Interviewer: The target is the arsenical resistance operon repressor: MREPLNATSAIEMAARFKALADPVRLQLLSSVASHAGGEACVCDISARVEVSQPTISHHLKVLRDAGLLTSQRRASWVYYAVVPAALNALSTLLSVQADTAPTAGAPA

The starting minibinder is: SSDDDEREIAVLIIVVASLIKLLSLRYNGGSKAELRAIVDRARRQVARYPPKVRRHADKIIDDMESLAERAS

Backbone model:
């Protein structure tokens, strides 16, 4: 039987879902991912969303603190990029494997 | 209103699941066709909701489409 999420992993995943439970933050995550090179600064993002740059900056920090984005300072701007491993972990969790649900606790 | 809140939550669930699946697949070498299928499904699922409820979702799906266009 596969083990359920341990306490540390559950805390991590819950923090990520809390960060994603906001339509603006979802839009910002998708916007960062869709930029050429897979990274974007607030100036790049503000041309595509209808919120102020300070608000964008706050939301990006929330996503970063949840482990969904990394950041790098370049001159006077901070650039953000998605964390593929975090996305993969969330995708695996959301799959639930309904088509392979375990019957004896040993799913393939 | 509470009806709009329930619809917004339903739409949020659709786009969270779709975006995570698309991004994970994109970064694991998913084909353009596979990514577009996720985009098309998400767009169909949200299309049944009023524009005021789905405005954020539409923008997210547009970004997903851009990601799919840049794939391989």
């Amino acid at each position: 039987m596969r083990e359920p999420l341990n306490a540390t992993s559950a805390i991590e995943m819950a923090a990520r879902f809390k960060a994603l439970a906001d339509p603006v933050r979802l839009q910002l995550l998708s916007s960062v991912a869709s930029h050429a090179g897979g990274e974007a600064c607030v100036c790049d993002i503000s041309a595509r969303v209808e919120v102020s740059q300070p608000t964008i900056s706050h939301h990006l920090k929330v996503l970063r603190d949840a482990g969904l984005l990394t950041s790098q300072r370049r001159a006077s701007w901070v650039y953000y990029a998605v964390v593929p491993a975090a996305l993969n972990a969330l995708s695996t969790l959301l799959s639930v494997q309904a088509d392979t649900a375990p019957t004896a606790g040993a799913p393939a | 209103s509470s009806d709009d809140d329930e619809r917004e939550i339903a739409v949020l669930i659709i786009v969270v699941a779709s975006l995570i699946k698309l991004l994970s697949l994109r970064y694991n070498g998913g084909s353009k066709a596979e990514l577009r299928a996720i985009v098309d499904r998400a767009r169909r699922q949200v299309a049944r909701y009023p524009p005021k409820v789905r405005r954020h979702a539409d923008k997210i799906i547009d970004d997903m489409e851009s990601l799919a266009e840049r794939a391989s």

Where do they meet?

Designer: The binder's first and third helices lie on a mostly helical surface, where the target offers hydrophobic L20, L26, L29, L87, L90 and L94 and polar Q27, S30, S34 and N88. Every structure and binding outcome here is computed, not measured.

Interviewer: Suppose the first round brings in L23Q. Does the binder become poorer?

Designer: Yes, far poorer, by prediction. Binder L23, on the first helix, nestles against target L29, A33 and L87. With glutamine, the model finds no reliable placement, probably because a polar amide is costly to bury among those groups.

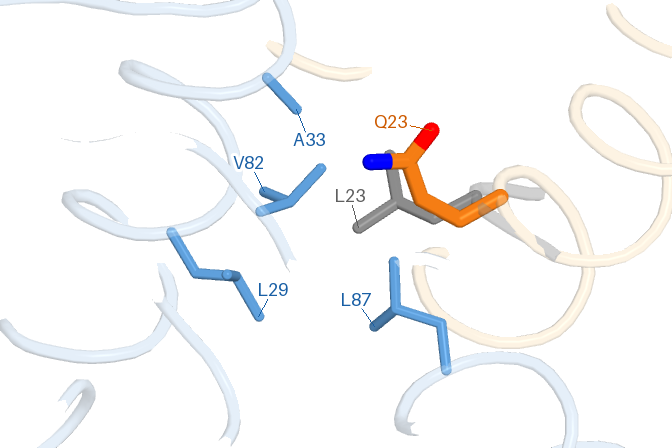
L23Q, laid onto the earlier design's pose, near target L29, A33, V82 and L87, with the old side chain gray, the new one orange and target residues blue. In every panel, a dashed line is a polar contact in that particular model; a bond that most other predictions lack is treated as absent in the text.

Interviewer: Would N28Q outcompete the current lead?

Designer: No, it is predicted to lose. Binder N28 hydrogen-bonds to target N88. Glutamine keeps the amide but reaches one carbon farther, which may spoil the geometry. Its pose is too uncertain to tell.

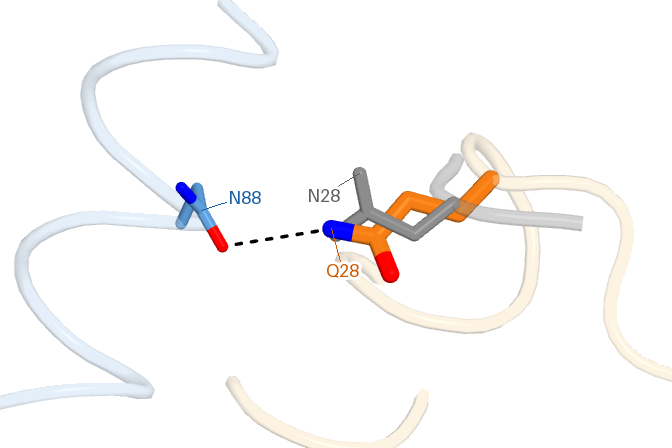
N28Q beside target N88.

Interviewer: What's the verdict on L23F?

Designer: Unfavourable, with weaker predicted binding. The docking becomes uncertain. Phenylalanine is hydrophobic too, so I suspect its ring suits the space by target L29, A33 and L87 less well than leucine does.

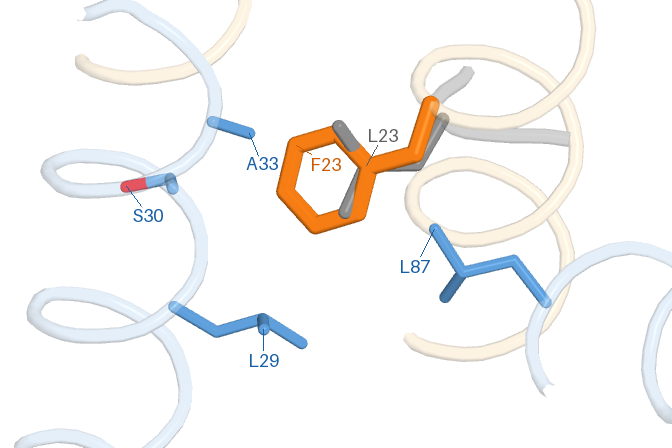
L23F near target L29, S30, A33 and L87.

Interviewer: Can I order K21E without worrying about losing binding?

Designer: Yes, predicted binding holds steady. Lysine and glutamate both only graze target S91 from the first helix, which may be why reversing the charge matters so little. With no gain, the swap isn't kept.

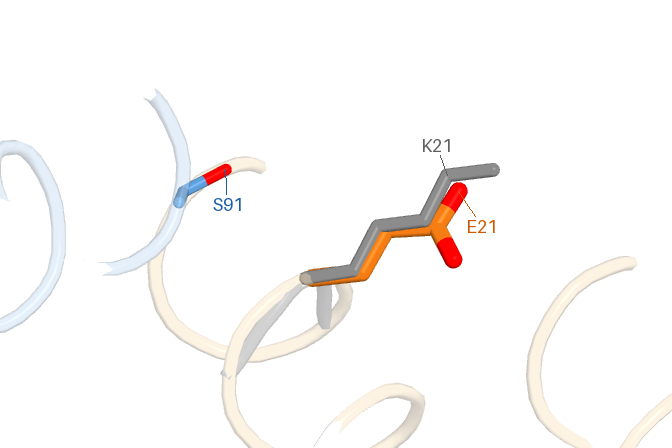
K21E beside target S91.

Interviewer: Would D63H make this a poorer binder?

Designer: Yes, in the model. Binder D63, on the third helix, rests against target S30 and hydrogen-bonds to it. Histidine leaves the complex without a dependable pose, perhaps because its ring cannot reproduce that short polar contact.

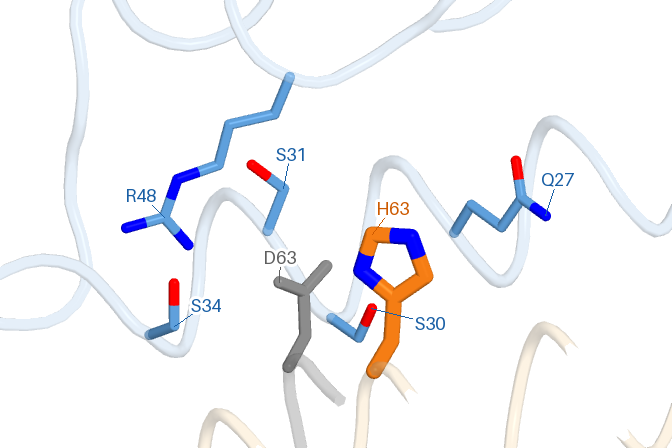
D63H near target Q27, S30, S31 and S34.

Interviewer: Could Y27F beat the current lead?

Designer: Plausibly not; their predictions are evenly matched. Binder Y27, late in the first helix, lies against target V82, P84 and L87. Phenylalanine keeps all three and adds target G38, so the hydroxyl seems dispensable. The lead retains tyrosine.

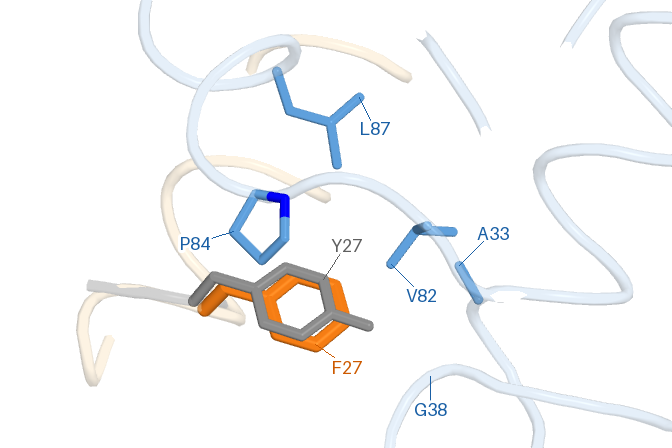
Y27F near target G38, V82, P84 and L87.

Interviewer: How does L67Y fare?

Designer: Very unfavourably, with much weaker predicted binding. Binder L67, on the third helix, meets target A33 and S34. Tyrosine yields no trustworthy pose. Those small residues probably let the helices approach closely, leaving little room for a long ring.

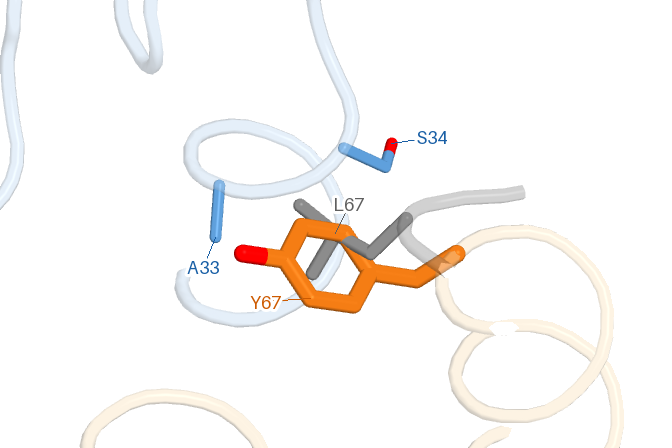
L67Y beside target A33 and S34.

Interviewer: Can I order L67S without losing binding?

Designer: No, predicted binding drops. Again the placement is unclear. Serine is small and polar, and presumably gives up the hydrophobic cover that leucine provides over target A33 and S34.

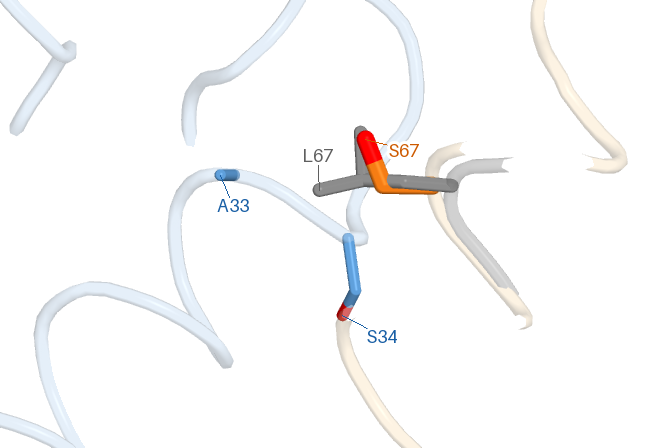
L67S beside target A33 and S34.

Interviewer: Suppose D63Y is present. Is the binder worse off?

Designer: Yes, the model makes it much worse. No convincing arrangement replaces the one in which aspartate bonds to target S30. Taken with histidine, this suggests that rings are too bulky here.

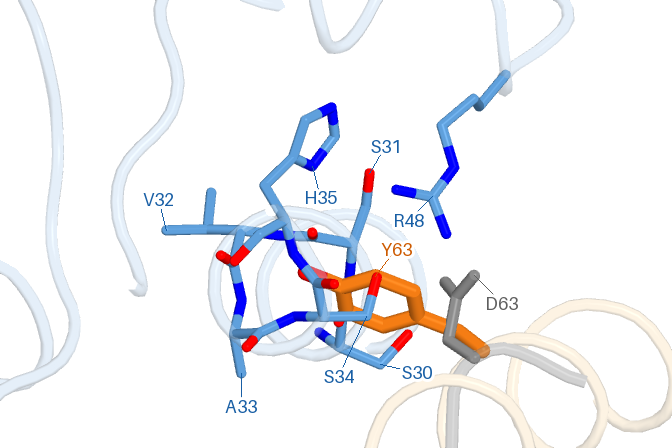
D63Y, laid onto the earlier design's pose, near target S30, S31, A33 and S34.

Interviewer: Would N28L outcompete the current lead?

Designer: No, it is expected to lose. Leucine is close to asparagine in size, but its side chain cannot hydrogen-bond to target N88, and the pose becomes doubtful. Since glutamine also loses, both polarity and reach seem to matter.

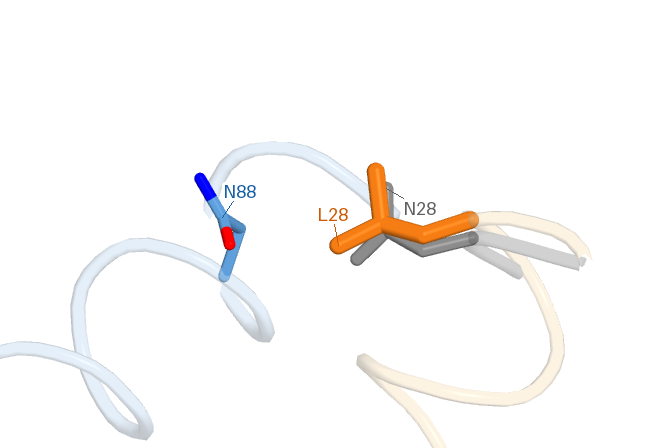
N28L beside target N88.

Interviewer: What's the verdict on L67I?

Designer: Very favourable: predicted binding improves greatly, and this becomes the current lead. Isoleucine touches target A33 and S34 just as leucine does, so the contacts alone don't explain the gain. Branching closer to the backbone may give a snugger fit while keeping the hydrophobic character that serine lacks.

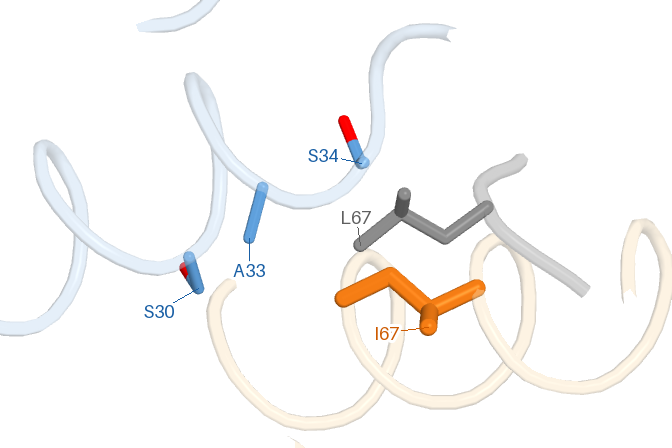
L67I near target S30, A33 and S34.

Interviewer: Is D63N safe to order on top of that?

Designer: Yes, the prediction is for better binding, so it joins L67I in the lead. Asparagine keeps the packing and hydrogen bond with target S30, and trades the current lead's bond to the backbone of target S31 for one to the backbone of target Q27. It is about the size of aspartate, unlike the rings, but is neutral and can donate hydrogen bonds, which may suit this spot.

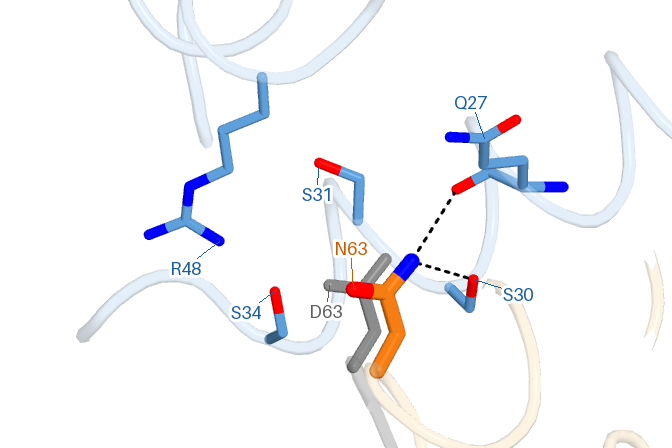
D63N near target Q27, S30, S31 and S34.

Interviewer: With L12W present, would binding suffer?

Designer: Yes, according to the model. Binder L12, early in the first helix, touches target A21 and L26. Tryptophan keeps both and adds packing on target L20 and a hydrogen bond to its backbone. However, binder N63 loses its bond to the target's Q27 backbone. The larger ring may shift the binder enough to outweigh the new contacts.

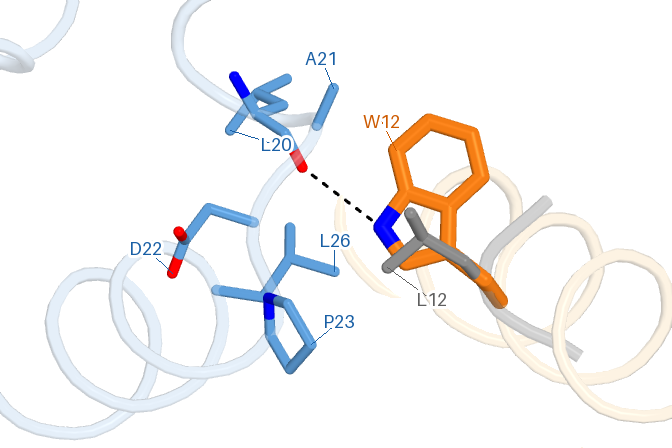
L12W near target L20, A21, P23 and L26.

Interviewer: Would R26F outcompete the current lead?

Designer: Yes, it is predicted to, and it is carried forward with L67I/D63N. Neither arginine nor phenylalanine at this first-helix position makes lasting contact with the target, so the interface offers no explanation. An effect on the binder's own packing is possible, but that is a guess.

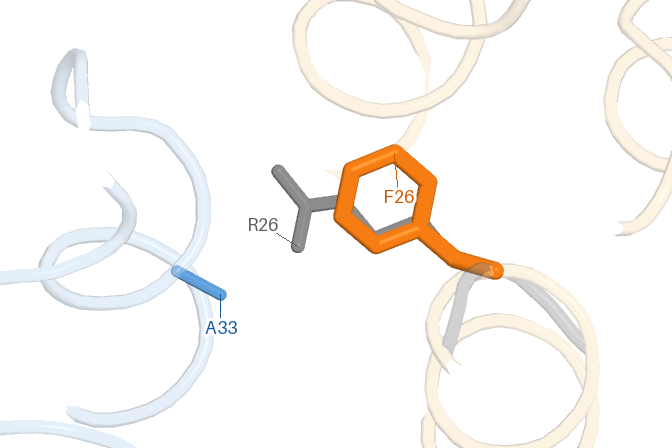
R26F with target A33 shown.

Interviewer: What's the verdict on L23F in this background?

Designer: Unfavourable, with predicted binding weaker again. This time there is a pose to read. Leucine touches target L29 and L87; phenylalanine adds target A33, and binder S24 gains a hydrogen bond to target S91. Those additions don't account for a loss, though both phenylalanine rounds are consistent with a space better shaped for leucine.

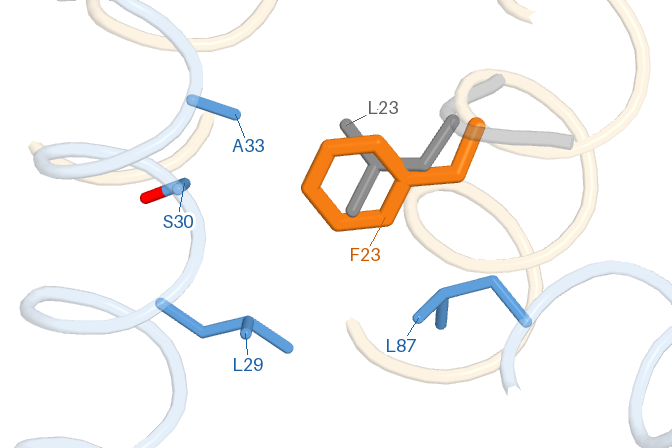
L23F in the updated lead, near target L29, S30, A33 and L87.

Interviewer: Can I order S24G without losing binding?

Designer: Yes, binding is expected to hold. Binder S24 hydrogen-bonds to target N88, whereas glycine only brushes target L87, N88 and S91. Binder L23 also loses target L29, but binder K59 gains a salt bridge to target E50, and binder N63 now touches target S31. These changes may cancel out. The lead keeps serine.

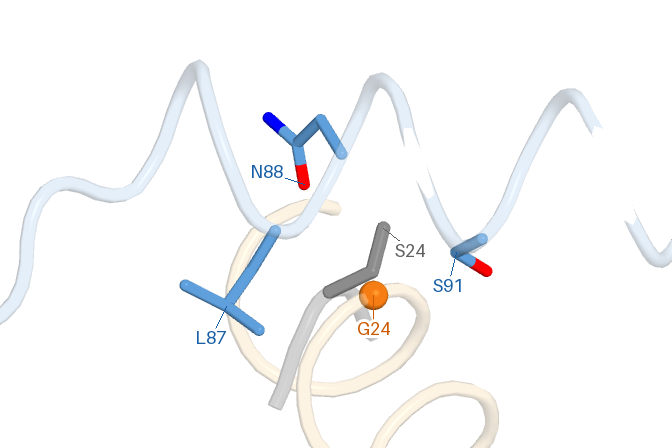
S24G near target L87, N88 and S91.

Interviewer: Suppose we have Y27G. Is that a poorer binder?

Designer: Yes, far poorer in the prediction. Tyrosine covers target V82 and P84, and glycine holds on to neither. Binder L12 also loses target P23. New contacts from binder L23 to target A33 and from binder R70 to the target's S34 backbone don't make up for it. Since phenylalanine is tolerated, the ring's packing probably matters, though glycine may also loosen the helix.

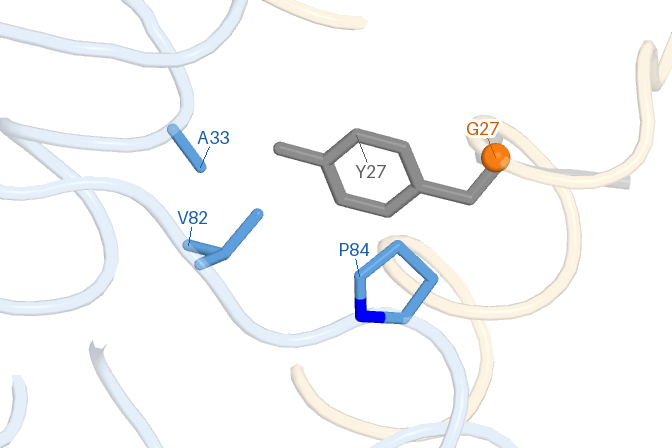
Y27G near target A33, V82 and P84.

Interviewer: Would I20F win against the current lead?

Designer: No, it is predicted to lose by a wide margin. Binder I20, in the middle of the first helix, sits among target L20, L90, S91 and L94. Phenylalanine also reaches target L29 and L87 and makes a backbone hydrogen bond to target S91. Binder Y27 gains target L87, while binder L23 loses target L29. I infer that the ring crowds an already filled pocket and displaces its neighbour.

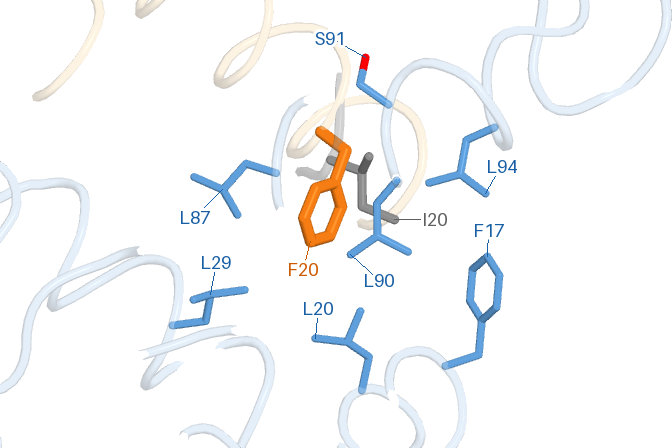
I20F among target L20, L29, L87, L90, S91 and L94.

Interviewer: And the verdict on A17N?

Designer: Neutral, with predicted binding essentially unchanged. Alanine and asparagine both just skim target L94, so this first-helix position appears peripheral. The swap isn't kept.

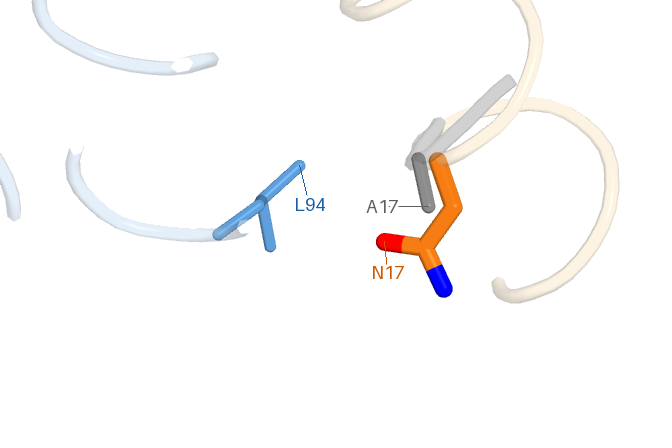
A17N beside target L94.

Interviewer: Which design comes out best overall?

Designer: R26F/D63N/L67I, which is predicted to bind far better than the start and has a confidently modelled interface. Its sequence is: SSDDDEREIAVLIIVVASLIKLLSLFYNGGSKAELRAIVDRARRQVARYPPKVRRHADKIIDNMESIAERAS

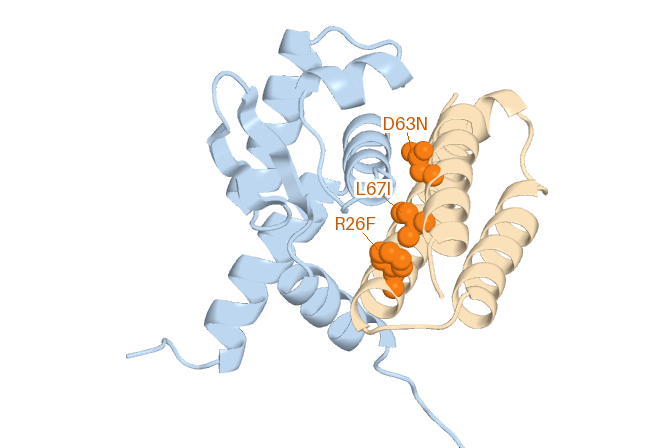
The whole final complex, with the target pale blue, the binder pale orange and the side chains changed by R26F/D63N/L67I as orange spheres.

Interviewer: So what does this target want from a binder?

Designer: The predictions favour a first helix with aliphatic side chains of moderate size: binder L12 against target A21, P23 and L26, binder I20 in the leucine-rich pocket, and binder L23 against target L29 and L87. Binder position 27 wants an aromatic ring over target V82 and P84, and position 28 does best with asparagine bonding to target N88.

On the third helix, they favour a compact amide at binder 63 for target S30 and isoleucine at 67 against target A33 and S34. Binder V16, L19, H56, K59, I60 and R70 also make contact, but remain untested. Phenylalanine at binder 26 helps for reasons the contacts don't reveal, and positions 17, 21 and 24 tolerate the swaps tried.

The predictions argue against large rings at binder 12, 20, 23, 63 and 67, even where they add contacts. They also disfavour polar replacements at 23 and 67, a longer or nonpolar side chain at 28, and removing the ring at 27.